# Mutating a minibinder against a methyltransferase DNA-binding domain protein

The starting design was a 63-residue, three-helix minibinder that laid its first helix across the target, a methylated-DNA-[protein]-cysteine S-methyltransferase DNA binding domain-containing protein from Micrococcaceae. All structures and effects on binding were computed, not measured.

Target sequence: MNEAGVQEPIEYGQAVHQLARLIPAGAVLSYGDVAELLGSGGPRQVGKAMALAPGGTPWWRVLRANGSIADPLMPVALEHWNEEKLALPEKKVDMNKFRWNPTPAAWDEIDILRSSLGNPKMSEMDDEL

Starting design: SEDDFTPGMAQYMYFLLEDDEPPSDEEWETLKEFAEKMKENYEDYFDEESSEEILEMIKKVLQ

In silico complex, binder last:
Amino acid sequence: MNEAGVQEPIEYGQAVHQLARLIPAGAVLSYGDVAELLGSGGPRQVGKAMALAPGGTPWWRVLRANGSIADPLMPVALEHWNEEKLALPEKKVDMNKFRWNPTPAAWDEIDILRSSLGNPKMSEMDDEL
Amino acid sequence: SEDDFTPGMAQYMYFLLEDDEPPSDEEWETLKEFAEKMKENYEDYFDEESSEEILEMIKKVLQ
């Protein structure tokens, strides 16, 4: 599933970019959430992948765990968050309110990404965890 | 969009520099590479105040 014109990124990075593109407007994930959905990696690896993402990747939907973004990026992020109607009472996103809950179709795509990384399908996860 | 700016680079650099754990040697090399890329065009994407902050980060990384 490589896009034409994208440098041969690390395979993990491609999965991060593709997952980020699945996040709908009005929803967000933390860096740790992305790693958890993909089944491997961690926040720093996700952050590096997002730094290398092709243009058009919705970087404003992948945030720190507390819903914040670095201060110099805030004015640009606020433009996007306002367009997507994310609430921002303290210059951050309420992660509990806006964290993405994937649809069944999105779970199918996530499972493809997990399998491409050698990870078990998310559909087998216990909801109580 | 088709812009050269990659906000993810700035976000990643702040993420590493502000973390309690310092960047590894490999991560420092990545920080330097990203700072070199950003210094040519960061002003196209930030207002004046933010551009001053970005420049200070770039200087810290490259010096």

On helix 1, binder Q11 hydrogen-bonded to target Y31 and the A70 backbone, while binder Y12, Y14 and F15 covered the surrounding surface. Binder E18 formed a salt bridge with target R64, as binder D19 and E27 did with target R44. On helix 2, binder F34 rested against target A51 and L52, and helix 3 gathered around target P72.

Each round was compared with the reference, the best design up to that point. Mutations always refer to the binder.

## Round 1: F5R+P7M+D19S

Given F5R+P7M+D19S, predicted binding stayed about level, and the starting design remained the reference. On helix 1, M7 kept the proline's contact with target W59 and also reached L73 and V76. Binder R5 only grazed the target, while binder D4 gained hydrogen bonds to target W59 and the G56 backbone. In the binder's loop, S19 gave up the salt bridge to target R44, possibly cancelling these gains.

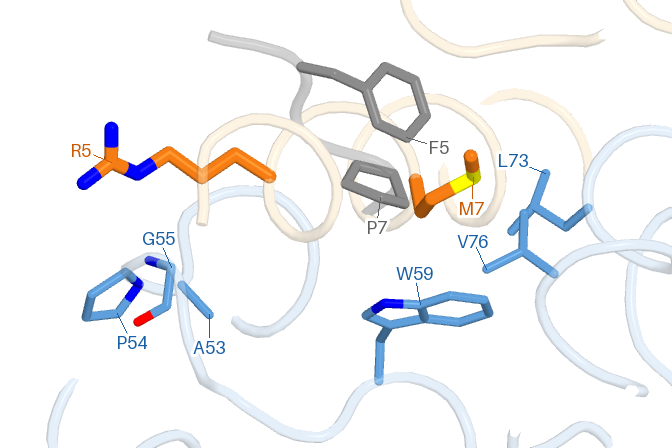
F5R and P7M near target P54, W59, L73 and V76, with the old binder laid onto the new pose, old side chains gray, new ones orange and target residues blue. Here and below, any dashes link polar atoms that lie close in one sampled model; a bond that most other predictions lack is treated as absent in the text.

## Round 2: T6A+P7M+Q11E

The T6A+P7M+Q11E change increased the binder's predicted affinity, and this variant became the reference. E11 kept the glutamine's hydrogen bonds and added a salt bridge to target R64. M7 again spanned target W59, L73 and V76, a hydrophobic patch suited to a flexible, nonpolar side chain, and binder D4 again gained its hydrogen bonds. A6 made no lasting contact. The new charge pair and wider packing plausibly helped, though neither was isolated.

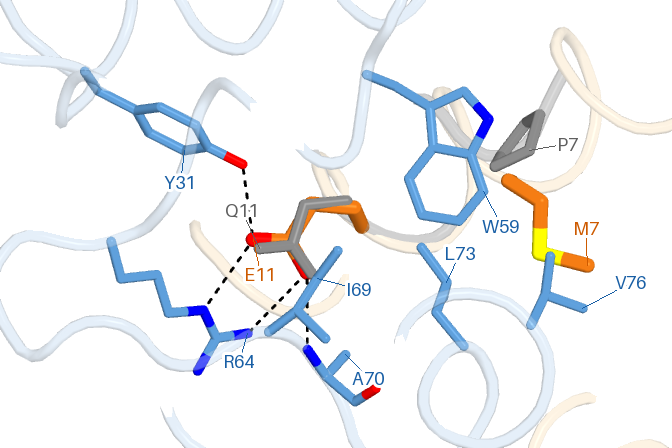
Q11E and P7M with target Y31, W59, R64, L73 and V76.

## Round 3: E11A+E21K+F46W

Here E11A+E21K+F46W sharply lowered computed binding and was discarded. No reliable complex emerged, so only the old contacts offered clues. Alanine could not replace binder E11's bonds to target Y31, R64 and A70. The loop mutations may also have mattered, bringing positive charge near target R44 and extra bulk near P72.

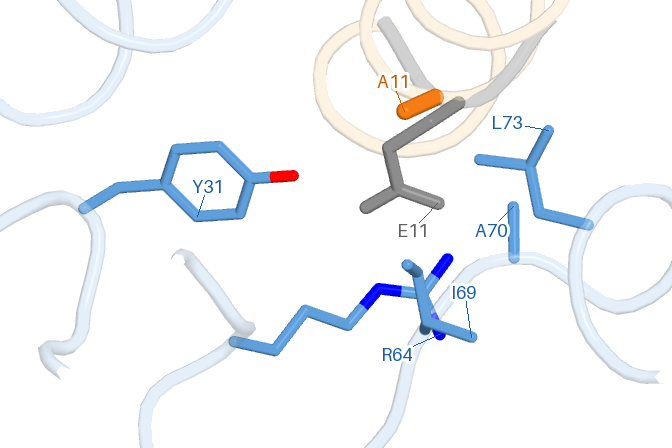
E11A with target Y31, R64, I69, A70 and L73.

## Round 4: Y12D+F34V+S50F

The predicted effect of Y12D+F34V+S50F was much weaker binding, so the reference stood. The variant's placement was uncertain. Previously, Y12 had covered target G47, K48 and A51, F34 had met target A51 and L52, and S50 had hydrogen-bonded to the target's P72 backbone. Losing aromatic surface and replacing a small hydroxyl side chain with a ring could each have hurt.

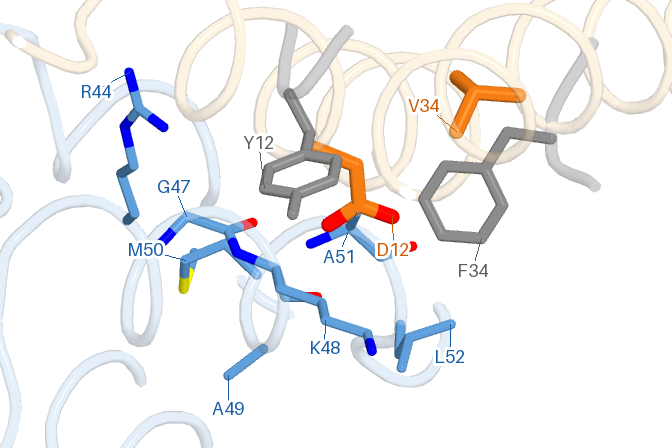
Y12D and F34V, with the variant laid onto the earlier design's pose, beside target G47, K48, A51 and L52.

## Round 5: D4E+D19T+S24A

Relative to the reference, D4E+D19T+S24A made a far poorer predicted binder and was dropped. E4 kept its charge but lost the hydrogen bonds to target G56 and W59, suggesting that aspartate's shorter reach mattered. T19 replaced the salt bridge to target R44 with a hydrogen bond. Binder A24 and the backbone of binder P22 also lost touch with that arginine.

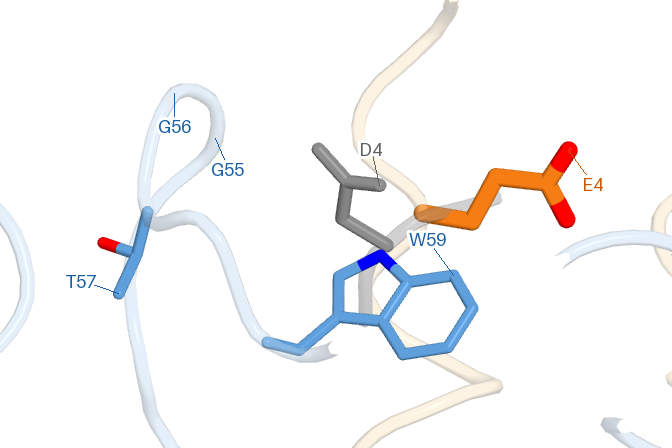
D4E with target G55, G56, T57 and W59.

## Round 6: F5L+Y14E+F34D

With F5L+Y14E+F34D, modelled binding dropped steeply, and the reference was kept. No dependable pose was found. Binder F5 had been peripheral, but Y14 had lain against target A70 and P72, and F34 against target A51 and L52. Carboxylates were probably poor partners for those nonpolar patches.

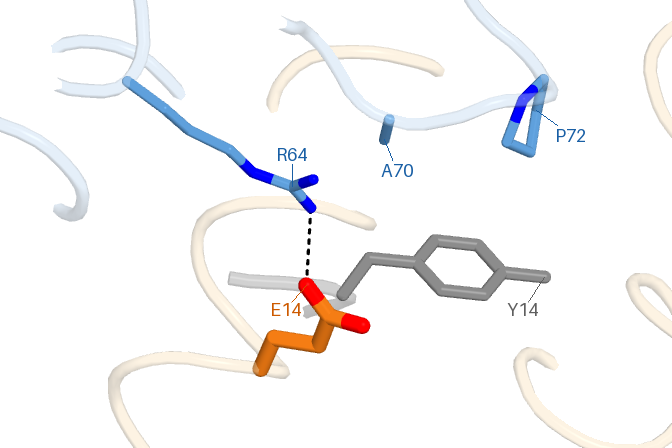
Y14E with target R64, A70 and P72.

## Round 7: E11R+Y14M+S50L

The E11R+Y14M+S50L change greatly decreased predicted affinity and was not retained. The binder could not be placed reliably. Arginine reversed the charge that had paired with target R64, a likely penalty. M14 and L50 also removed, respectively, an aromatic ring and a hydrogen-bonding hydroxyl that had faced target P72.

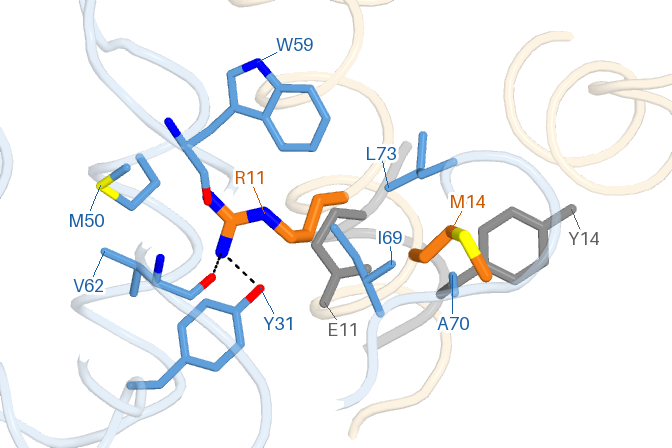
E11R and Y14M with target Y31, W59, I69, A70 and L73.

## Round 8: F5M+E21D+E53Y

Here F5M+E21D+E53Y kept computed binding roughly steady, leaving the reference unchanged. M5 skimmed the target much as phenylalanine had. D21 preserved a hydrogen bond to target R44 made through the binder's backbone, which may explain the tolerance. On helix 3, Y53 still touched target P72 and removed a negative charge near target D71, with no evident net benefit.

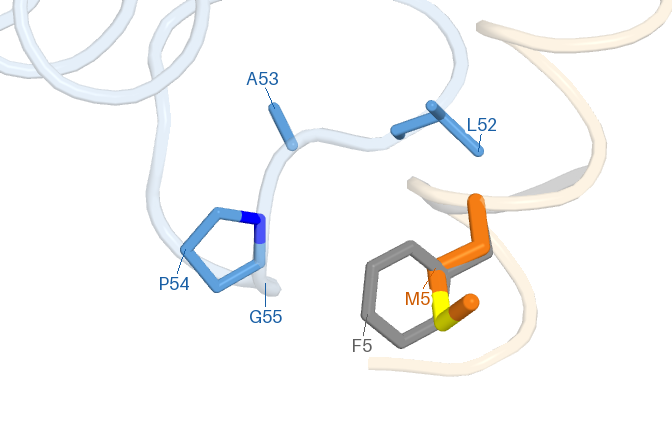
F5M with target L52, A53, P54 and G55.

## Round 9: E11F+F15E+F34R

The expected effect of E11F+F15E+F34R was far weaker binding, and the variant was set aside. It had no trustworthy pose. Each mutation inverted the local chemistry: F11 lacked the glutamate's polar bonding, E15 replaced a ring that had met target Y31, P43, R44 and R64, and R34 put charge at a position facing nonpolar target A51 and L52.

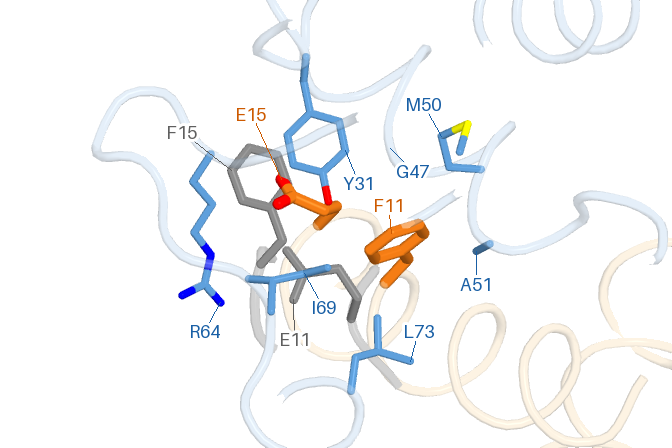
E11F and F15E with target Y31, G47, M50, R64 and I69.

## Round 10: F5R+G8M+S24T

Compared with the reference, F5R+G8M+S24T made a better predicted binder, which became the new reference. On helix 1, G8 had only brushed target M50 and A51, whereas M8 nestled among target M50, A53, T57 and W59. Binder R5 and T24 stayed at the margins. Filling the space left by glycine seemed the likeliest explanation, although G8M was not tested alone.

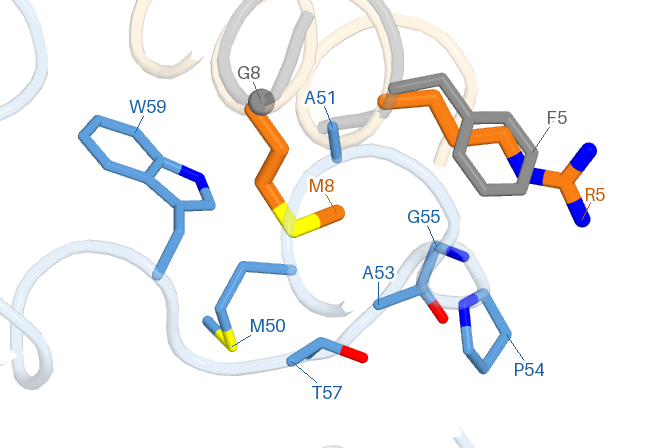
G8M and F5R with target M50, A53, P54, T57 and W59.

## Round 11: S1Q+E11Q+Y12W

Given S1Q+E11Q+Y12W, predicted binding fell sharply, and the round 10 reference held. Q11 kept the hydrogen bonds to target Y31 and A70 but lost the R64 salt bridge, suggesting that charge itself mattered. W12 covered the same residues as tyrosine, though its bulk may have carried a cost. Binder Q1 gained contact with target G55, while binder E27 lost its packing against target R44.

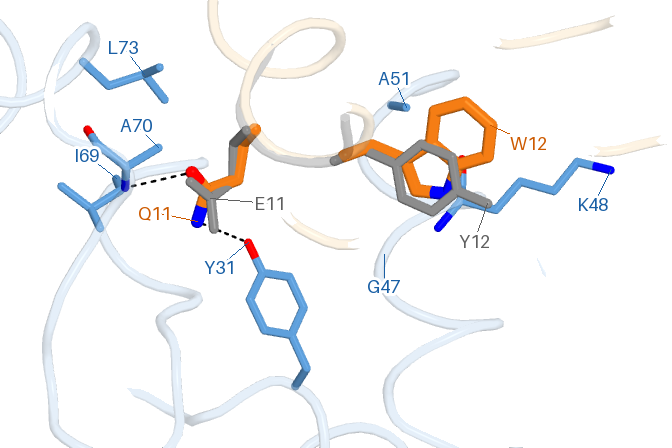
E11Q and Y12W with target Y31, G47, K48, A51 and A70.

## Round 12: Y14N+L16V+D19S

The Y14N+L16V+D19S change strongly decreased modelled affinity and was rejected. N14 gained a hydrogen bond to target R64 but no longer covered P72. V16 still met target R44, whereas S19 lost the salt bridge there. Binder D4 also lost its bond to target G56. The contacts gained apparently could not offset these losses.

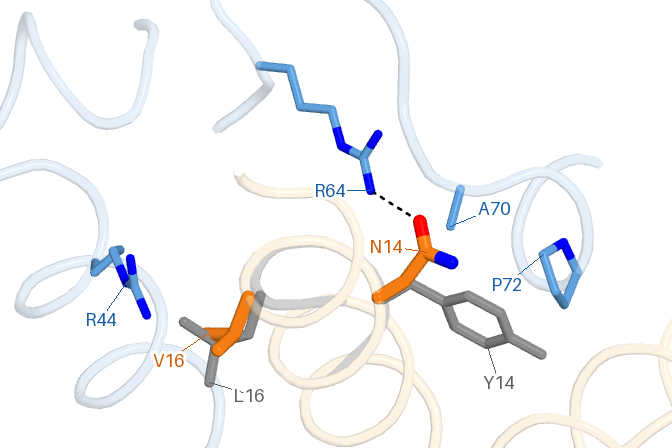
Y14N and L16V with target R44, R64, A70 and P72.

## Round 13: E11I+D19N+E27I

Here E11I+D19N+E27I greatly lowered predicted binding, and the reference stayed. No convincing complex formed. The mutations removed acids that had paired with target R64 (binder E11) and target R44 (binder D19 and E27), so lost charge complementarity was a reasonable explanation.

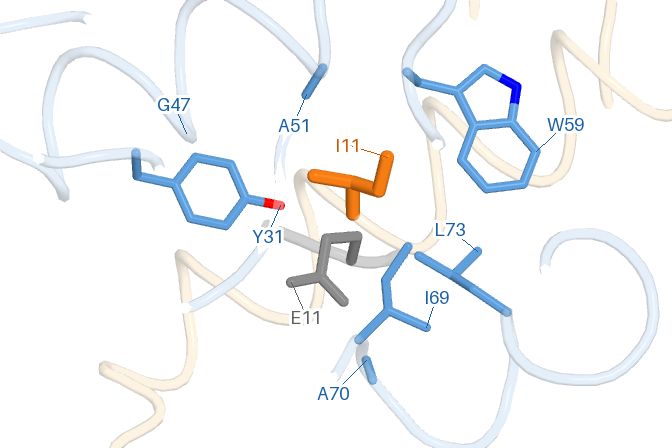
E11I with target Y31, W59, I69, A70 and L73.

## Round 14: D4L+E11R+D19N

The computed effect of D4L+E11R+D19N was much weaker binding, and nothing was carried forward. The pose was again unresolved. Leucine's side chain could not reproduce binder D4's hydrogen bonds, while R11 and N19 could not form salt bridges with target R64 and R44. Any of these could have contributed.

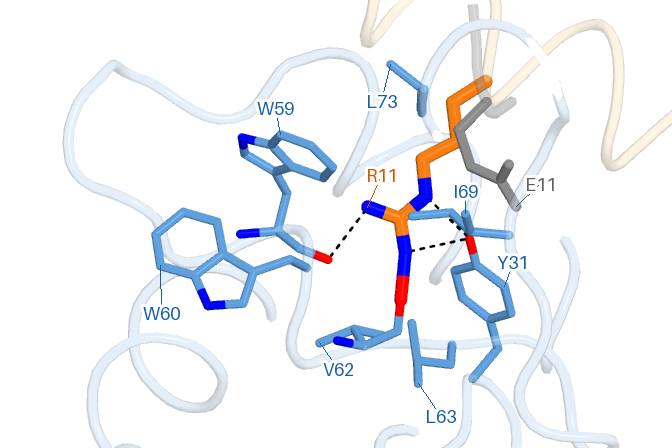
E11R with target Y31, W59, W60, V62 and I69.

## Round 15: S1I+M9L+I54V

Against the reference, S1I+M9L+I54V made a poorer predicted binder and was not kept. I1 lost the serine's faint contact with target G55 and G56, L9 still grazed target A51, and V54 still touched target P72. Binder M8 traded target T57 for A51. These small shifts did not clearly explain the decline.

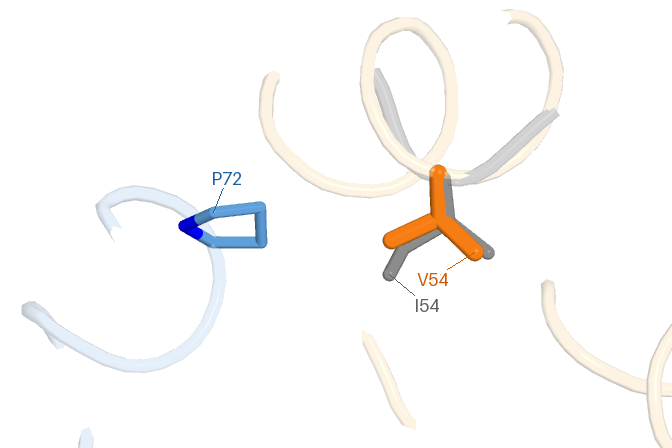
I54V with target P72.

## Round 16: D4H+P22W+F46W

With D4H+P22W+F46W, expected binding dropped far below that of the reference, which was retained. No reliable placement was obtained. Histidine may have disrupted binder D4's bonds to target G56 and W59, and the bulky tryptophans may have disturbed the binder loops facing target R44 and P72.

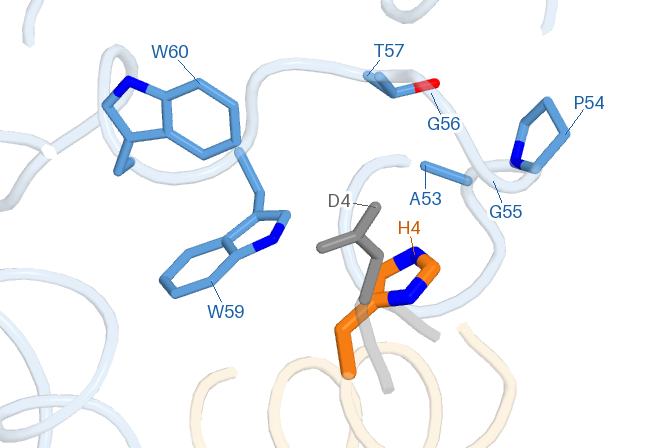
D4H with target G55, G56, T57 and W59.

## The final design

The best design came from round 10 and carried F5R+T6A+P7M+G8M+Q11E+S24T. Its predicted binding was far better than the starting design's, and its interface was modelled with confidence.

Final sequence: SEDDRAMMMAEYMYFLLEDDEPPTDEEWETLKEFAEKMKENYEDYFDEESSEEILEMIKKVLQ

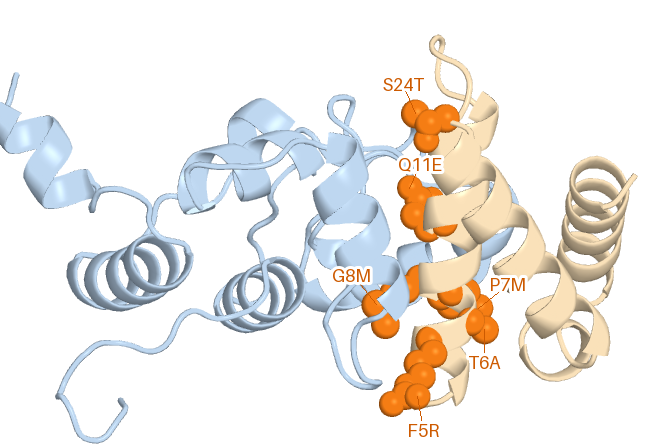
The whole final complex, with the target pale blue, the binder pale orange and side chains that differ from the start as orange spheres.

## What the predictions favored

Because mutations came in groups, these preferences were inferred. The predictions favored acids facing the target's arginines: binder E11 and E18 at target R64, and binder D19 and E27 at target R44. E11 also hydrogen-bonded to target Y31 and A70, and every variant replacing it fared far worse.

Around target W59, they favored a short, hydrogen-bonding aspartate at binder position 4 and flexible hydrophobic methionines at 7 and 8. Aromatic rings at binder positions 12, 14, 15 and 34 covered the adjoining surface, while binder F46, S50 and I54 surrounded target P72. Binder positions 5 and 53 tolerated some variation.

The predictions argued against neutralizing or reversing the salt-bridging acids, replacing D4, shrinking or charging the interface aromatics, and adding bulk at binder positions 46 and 50.